# Sequence changes in a nanobody against an OmpR/PhoB-type domain

The target was the OmpR/PhoB-type domain-containing protein from Micromonospora acroterricola.

Target sequence: MREFELLHLLMLHARRVVTRHQINRLLWSGEGDASNSLNVHIRRLRRRLGDNLRKPSIIVSVRGMGYRLDPP

Starting nanobody, with residues numbered sequentially along the chain: QVQLQESGGGLVQPGGSLRLSCAASGTTYRLLVLGWYRQAPGKERELVASIFRGGDARYAESVEGRFTISRDNVKNTLYLQMNSLKPEDTAMYYCRDELRGSWGQGTQVTVSS

Backbone model:
């Protein structure tokens, strides 16, 4: 399941930004609409974690760069 | 702090079954991803199974179809049902709060004739 793979990647770099490029390269094999697909998977991961979808505090968006996992 | 305590390990013959439990106490709010790991002597600790609070789970290839992870969110207890046990499953089994990185003390599972 892609959400477990995404979570694992973010956990390896906990508290540091993982760029959209890094995520797409490692998890999606470089094909397709990575921007749209990644947003969907991040939303699903947040939902499974019970993160606040309006003001996330576990899977944090870093404007213009990517995402960071901040352990609760 | 969350405290994790495993139980249910023991000695069992090949083909047998065991059910491990992991009781969480202390700061148990937001136990969002829990996992079972195992470590045989002289080997690295490896993931066996993980489960989200909502019940979605994944398994290591070596145990898929034989082991079932589950959780009781009311009791804050994680379970691992282990069926069709093999000698290769012999290890110390650990419970983990995946996001916080907290470990239990482990419970020994030994599969031997």
């Amino acid at each position: 399941m892609r959400e477990f793979e995404l979570l694992h990647l973010l956990m390896l770099h906990a508290r540091r930004v993982v760029t959209r490029h890094q995520i797409n390269r490692l998890l999606w094999s470089g094909e397709g609409d990575a921007s749209n697909s990644l947003n969907v998977h991040i939303r699903r991961l947040r939902r499974r974690l019970g993160d606040n979808l309006r003001k996330p505090s576990i899977i944090v968006s870093v404007r213009g760069m990517g995402y960071r996992l901040d352990p609760p | 702090q969350v405290q994790l305590q495993e139980s249910g390990g023991g000695l069992v013959q090949p083909g047998g079954s065991l059910r491990l439990s992991c009781a969480a106490s202390g700061t148990t709010y937001r136990l969002l991803v829990l996992g079972w790991y195992r470590q045989a002597p002289g080997k690295e600790r490896e993931l066996v199974a993980s489960i989200f609070r909502g019940g979605d789970a994944r398994y290591a290839e070596s145990v898929e179809g034989r082991f079932t992870i589950s959780r009781d969110n009311v009791k804050n207890t994680l379970y691992l049902q282990m069926n069709s046990l093999k000698p290769e499953d012999t290890a110390m089994y650990y419970c983990r709060d995946e996001l916080r990185g907290s470990w239990g003390q482990g419970t020994q599972v030994t599969v031997s004739s």

All structures, and all effects of the changes on binding, were computed from models and interface scores; none was measured by experiment.

## V33->I

With V33->I, predicted binding weakened. V33 sits in CDR1 of the nanobody, where its small hydrophobic side chain rested against L7, a helix residue of the target. The model gave no reliable placement for I33, so no new contact can be named. Isoleucine is as greasy as valine but larger, and a shortage of room beside L7 is a plausible reason for the loss. V33 was kept in the baseline.

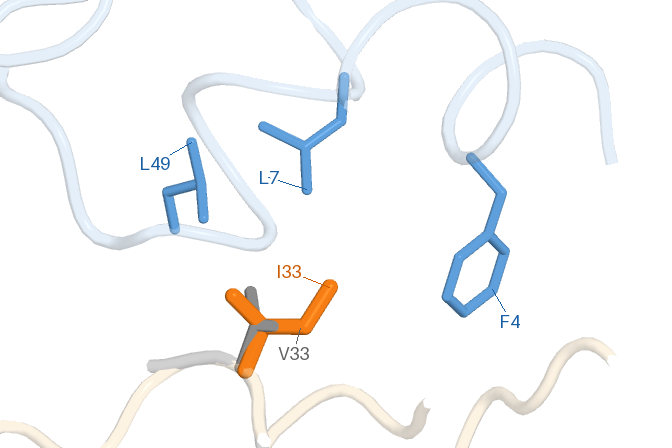
Close-up of V33->I near target residues F4, L7 and L49, with the old side chain in gray, the new one in orange and the target's residues in blue. Only one of the repeated predictions is pictured each time, with dashes for its possible hydrogen bonds; only those that persist from model to model count as bonds in the text.

## E98->V with R100->Y

With E98->V and R100->Y applied together, binding to the target was presumably reduced. Both positions lie in CDR3. In the baseline, E98 lay against M11 on a target helix, while R100 made only slight contact with P72 in a target loop. Neither new side chain was placed with confidence. The double change replaced two charged residues with a hydrophobic one and an aromatic one, and the variant cannot show which of them was costly. The baseline was unchanged.

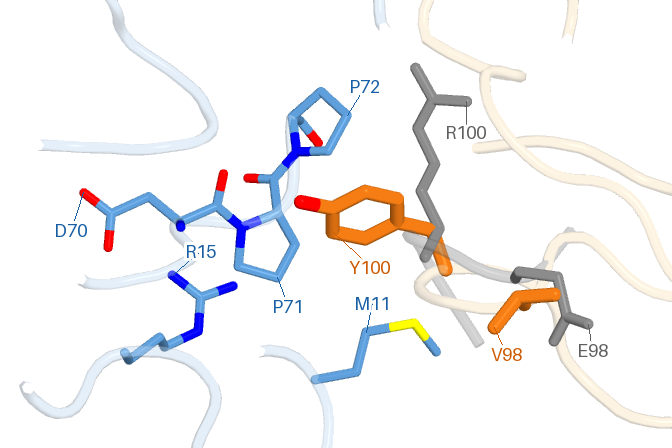
Close-up of E98->V and R100->Y, laid onto the earlier design's pose, near target residues M11, R15, D70, P71 and P72.

## V33->P

Swapped into the baseline, the V33->P change was not predicted to alter binding to the target appreciably. P33 kept the contact with L7 and added one with L49, another helix residue. Elsewhere in the binder, F52 gained a contact with E3, and L99 gained contacts with I58 and L69. These additions brought no clear predicted benefit, and the contacts do not explain why. Proline is compact and hydrophobic, like valine, which may be why it was tolerated where the larger isoleucine was not. With no gain to carry forward, V33 remained.

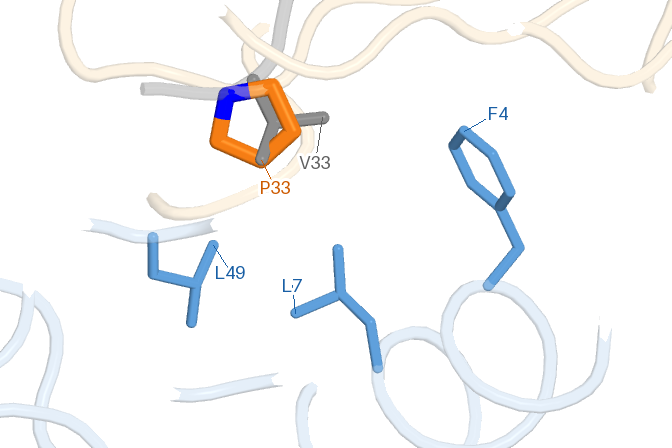
Close-up of V33->P near target residues F4, L7 and L49.

## R30->K with S50->L

With R30->K and S50->L, binding was predicted to weaken. R30, in CDR1, only grazed the target's loop residues G50 and I58. S50, at the start of CDR2, sat directly against F4 on a target helix. Neither replacement had a dependable position in the model. Lysine keeps the positive charge of arginine, whereas leucine is much bulkier than serine, so crowding at F4 is one possible cause. Because the two changes were made together, that remains a guess. Neither was carried forward.

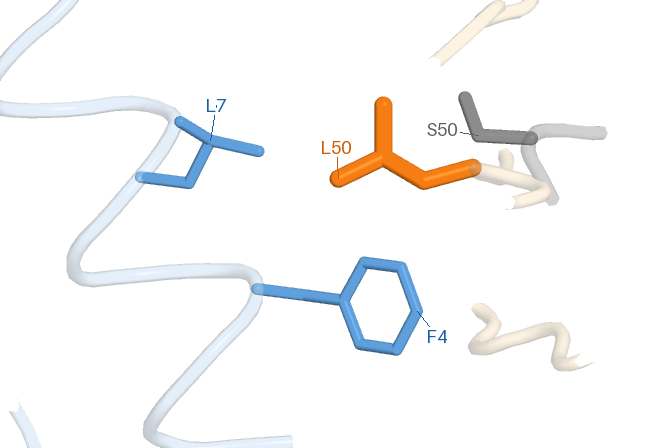
Close-up of S50->L near target residues F4 and L7.

## V33->M

With V33->M applied, binding to the target was presumably reduced. Again the starting point was V33 resting on the target's L7, and again the replacement could not be placed reliably. Methionine is hydrophobic but longer than valine. Taken with the earlier variants at this position, the result suggests that size matters here: the compact proline was tolerated, while the larger isoleucine and methionine were not. V33 stayed in the baseline.

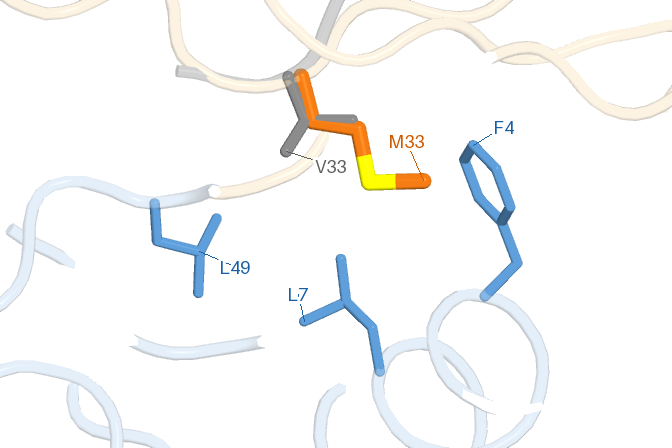
Close-up of V33->M near target residues F4, L7 and L49.

## R96->E

Swapped into the baseline, the R96->E change was predicted to impair binding to the target. R96 lies at the start of CDR3 and came only marginally close to M11 on the target helix. E96 had no trustworthy pose. The change reversed the side chain's charge, which may have disturbed the loop or its surroundings, but M11 is uncharged and the contacts do not explain the result. R96 was retained.

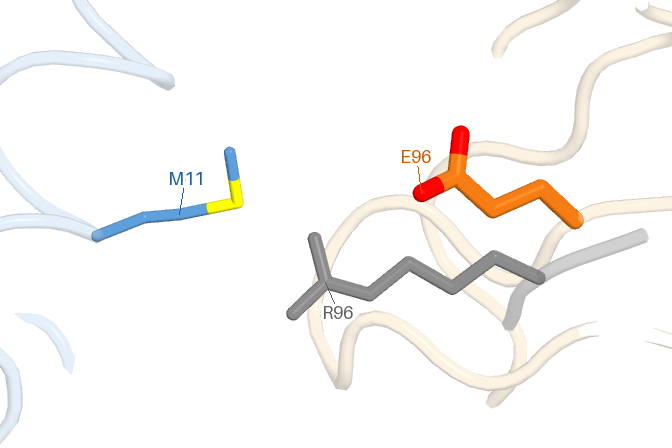
Close-up of R96->E near target residue M11.

## L32->I

With L32->I, predicted binding improved. L32, in CDR1, rested on the target's L49, and I32 kept that contact. In CDR3, R100 now lay against P72, where before it had made only slight contact. Leucine and isoleucine are equally greasy and nearly equal in size, so the gain probably reflects the different branching of the side chain, though the contacts do not prove it. This change was carried forward, and the baseline now contained I32.

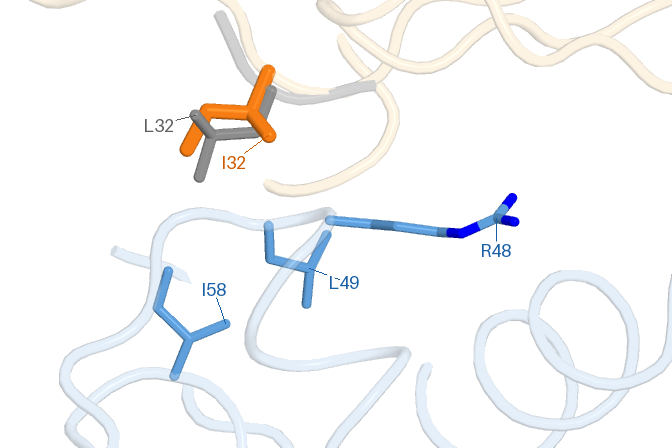
Close-up of L32->I near target residues R48, L49 and I58.

## V33->I with L99->D

With V33->I and L99->D applied, binding to the target was presumably reduced by a large margin. In the new baseline, V33 still contacted L7, and L99, in CDR3, lay against L49 and P72. Neither I33 nor D99 was confidently placed. Aspartate would put a negative charge where leucine had met two hydrophobic target residues, a poor match in principle. V33->I alone had already weakened predicted binding in the earlier baseline, however, so the loss cannot be assigned to D99 alone. Both changes were dropped.

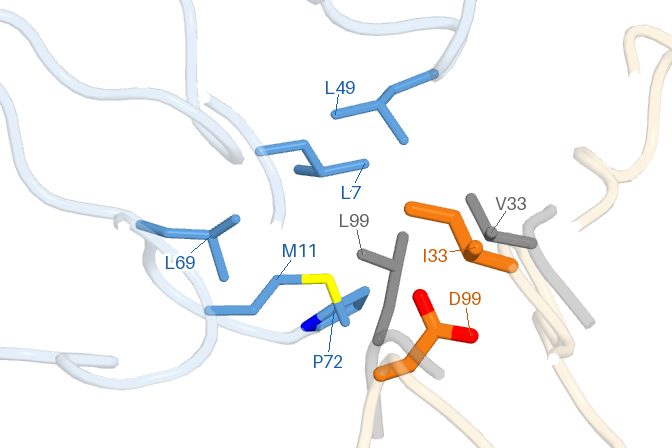
Close-up of V33->I and L99->D near target residues L7, M11, L49, L69 and P72.

## F52->Y with L99->I

Swapped into the baseline, the F52->Y and L99->I changes were together predicted to impair binding severely. F52, in CDR2, had the broadest set of contacts in the binder, touching F4, L7, L45, R48 and L49 on the target's helices. L99 again met L49 and P72. The model settled on no firm position for Y52 or I99. Tyrosine adds a polar hydroxyl to a ring that had mostly hydrophobic neighbors, which may have been unfavorable, but the pair leaves the two contributions unresolved. F52 and L99 were kept.

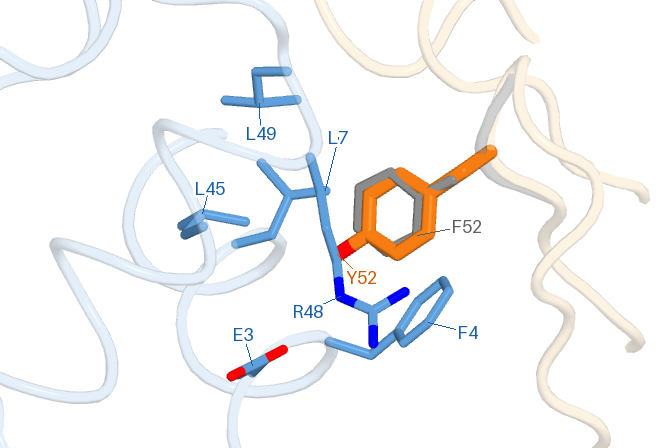
Close-up of F52->Y near target residues E3, F4, L7, L45, R48 and L49.

## E98->G

With E98->G, binding was predicted to weaken greatly. E98, in CDR3, had lain against M11 of the target. Glycine has no side chain with which to make that contact, and it also makes a loop more flexible; either could have contributed to the loss. G98 was not reliably placed, so the model does not show how the loop responded. The baseline kept E98.

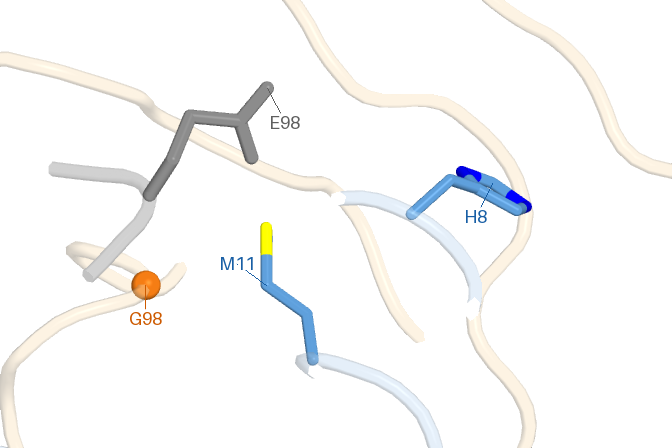
Close-up of E98->G near target residues H8 and M11.

## G54->F

With G54->F applied, binding to the target was presumably reduced. G54 sits in CDR2 and had no lasting contact with the target. F54 had none either, so its large aromatic ring brought no visible return. Meanwhile, L99 in CDR3 lost its contact with L49. That lost hydrophobic contact may account for part of the decline. G54 remained in the baseline.

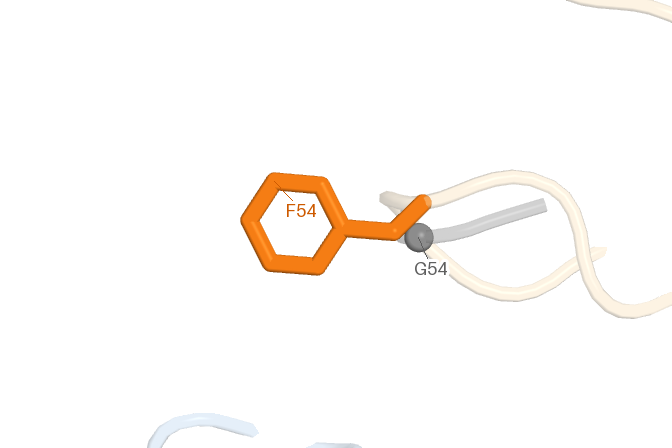
Close-up of G54->F, with no target residue close enough to be drawn.

## L99->M

Swapped into the baseline, the L99->M change was predicted to impair binding to the target strongly. L99 had rested on L49 and P72, and M99 could not be placed with confidence. Since methionine is also hydrophobic, greasiness alone does not seem to be enough at this position; the shape of leucine probably matters too. This variant tested position 99 by itself, which the earlier aspartate and isoleucine variants had not done. L99 was retained.

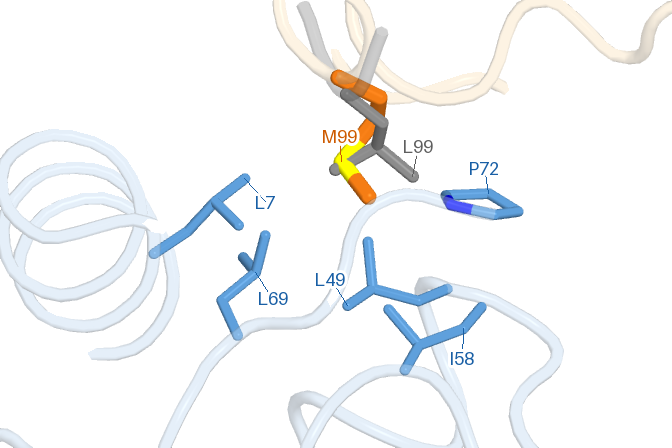
Close-up of L99->M near target residues L7, L49, I58, L69 and P72.

## G54->F with D56->G

With G54->F and D56->G, predicted binding improved. Both positions are in CDR2. D56 had formed a salt bridge with the target's R48, and G56 kept only a faint approach to M1, F4 and R48. F54, by contrast, now lay against R48 and G50 and formed a backbone-to-backbone hydrogen bond with R48.

R53 gained a similar backbone bond with R48, I32 reached P72, and F52 reached E3. In exchange, E98 lost its contact with M11, and L99 lost L49. F54 alone had weakened predicted binding beside D56, so its value appears to depend on the smaller, uncharged glycine at 56. D56->G was not tested alone. Both changes entered the baseline.

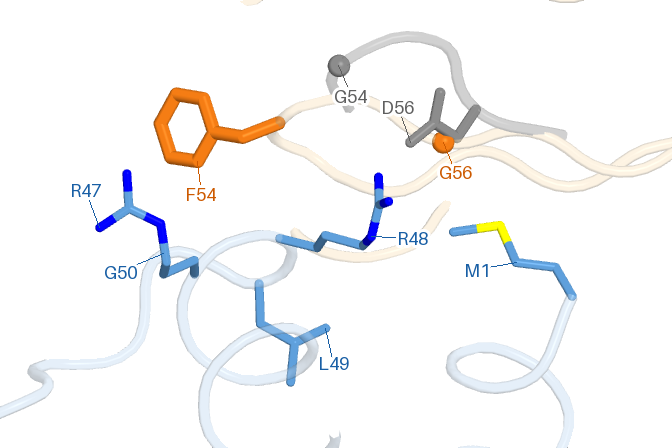
Close-up of G54->F and D56->G near target residues M1, R47, R48, L49 and G50.

## R58->W

With R58->W applied, binding to the target was presumably reduced. R58, near the end of CDR2, rested on the target's F4, and so did W58. F52 gained L7 and E98 regained M11, but I32 lost P72, F52 lost E3, and R53 lost its backbone hydrogen bond with R48. The large tryptophan may have shifted the surrounding contacts, since its own contact with F4 was preserved. R58 stayed.

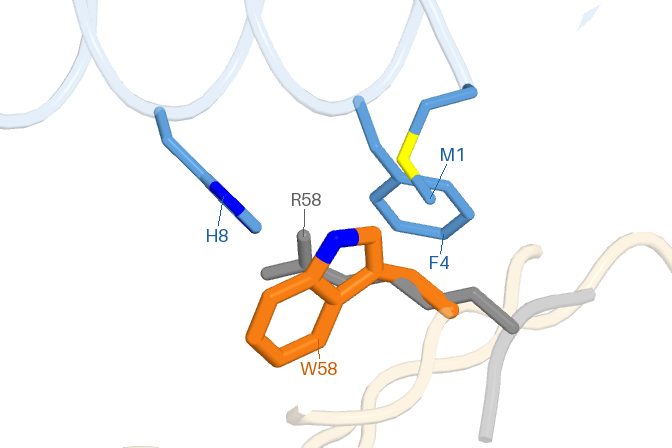
Close-up of R58->W near target residues M1, F4 and H8.

## G56->I

Swapped into the baseline, the G56->I change was predicted to impair binding to the target severely. G56 came only slightly near M1, F4 and R48, and no dependable pose was found for I56. Isoleucine is bulky and, unlike the original aspartate, cannot form a salt bridge with R48. Added bulk beside F54 is therefore a plausible problem. G56 was kept.

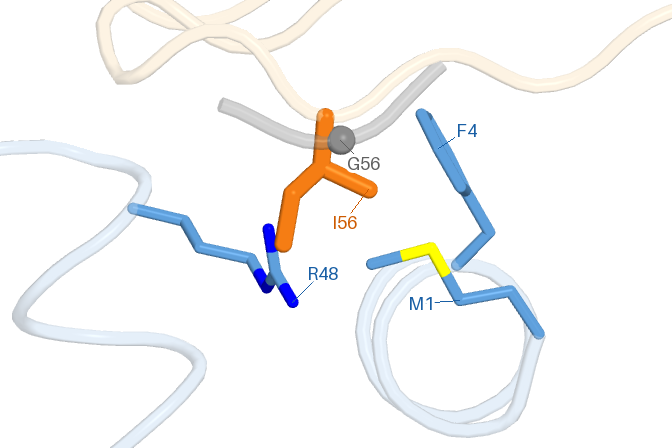
Close-up of G56->I, laid onto the earlier design's pose, near target residues M1, F4 and R48.

## S50->K

With S50->K, binding was predicted to weaken drastically. S50 still rested on the target's F4, and K50 had no reliable position. Lysine is long and positively charged, a doubtful neighbor for a hydrophobic ring when it replaces a small serine. The earlier leucine variant, although combined with R30->K, also pointed toward a limit on size here. The baseline kept S50.

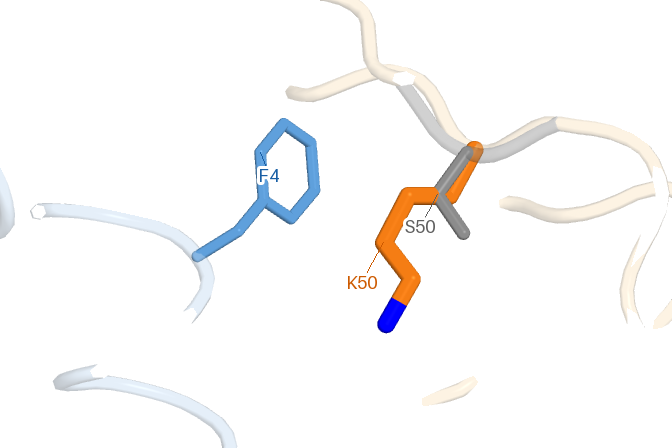
Close-up of S50->K, laid onto the earlier design's pose, near target residue F4.

## R100->Y

With R100->Y applied, binding to the target was presumably enhanced. R100, in CDR3, had lain against P72. Y100 lay against the neighboring P71, and its side chain formed a hydrogen bond to the backbone of P72. R30 also gained a side-chain hydrogen bond to the backbone of P72, I32 gained I58, and F54 gained L49; the hydrogen bond from G55's backbone to R48 was lost.

Tyrosine suits such a site because its aromatic ring can pack on proline while its hydroxyl can still hydrogen-bond. The earlier loss with E98->V arose in a different baseline and does not contradict this result. Y100 was carried forward.

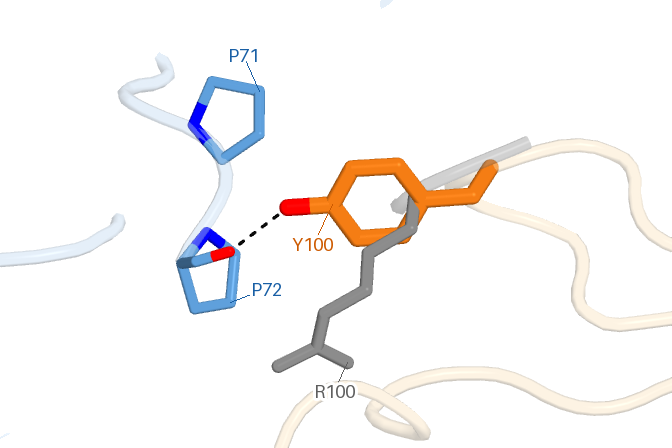
Close-up of R100->Y near target residues P71 and P72.

## The best design

The last variant was the best overall, and its predicted binding was far stronger than that of the starting nanobody. It carried L32->I, G54->F, D56->G and R100->Y.

Final nanobody sequence: QVQLQESGGGLVQPGGSLRLSCAASGTTYRLIVLGWYRQAPGKERELVASIFRFGGARYAESVEGRFTISRDNVKNTLYLQMNSLKPEDTAMYYCRDELYGSWGQGTQVTVSS

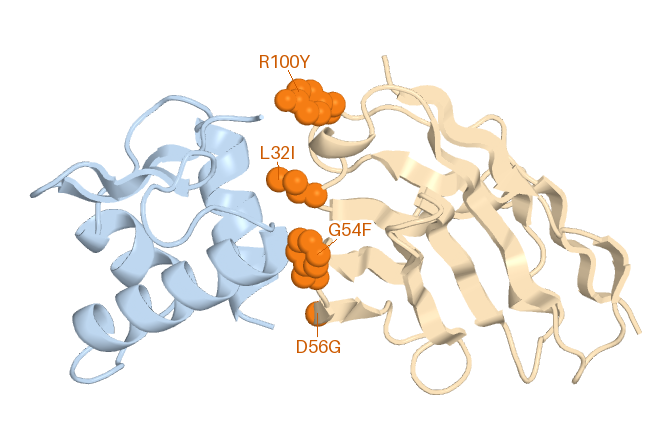
The whole final complex, with the target in pale blue, the binder in pale orange and the side chains that differ from the start shown as orange spheres.

## What this target wants from a binder

The predictions favored a hydrophobic core set against the target's helices. F52 was its center, touching M1, E3, F4, L45, R48 and L49 in the final model. Tyrosine there was tried only alongside a change at L99, so its own effect is unknown. Beside this core, position 33 favored a compact hydrophobic residue, valine or proline, over isoleucine or methionine. Position 50 favored small serine: lysine was costly, and leucine fared poorly in a paired variant. I32 was preferred to leucine, and R58 to tryptophan.

Around R48, the predictions favored F54 together with G56. F54 beside D56 was unfavorable, as was I56 beside F54, so these positions should be designed as a pair.

At the target's P71 and P72, the predictions favored leucine at 99 and tyrosine at 100. Methionine at 99 was costly by itself, and isoleucine and aspartate failed in combinations. E98 was preferred to glycine before the CDR2 pair was introduced, but it made no listed contact in the final model, so its later role is uncertain. R96 was preferred to glutamate for reasons the contacts did not reveal.

Overall, the predictions advise against adding bulk at positions 33, 50 and 56, and against replacing L99 even with another hydrophobic residue.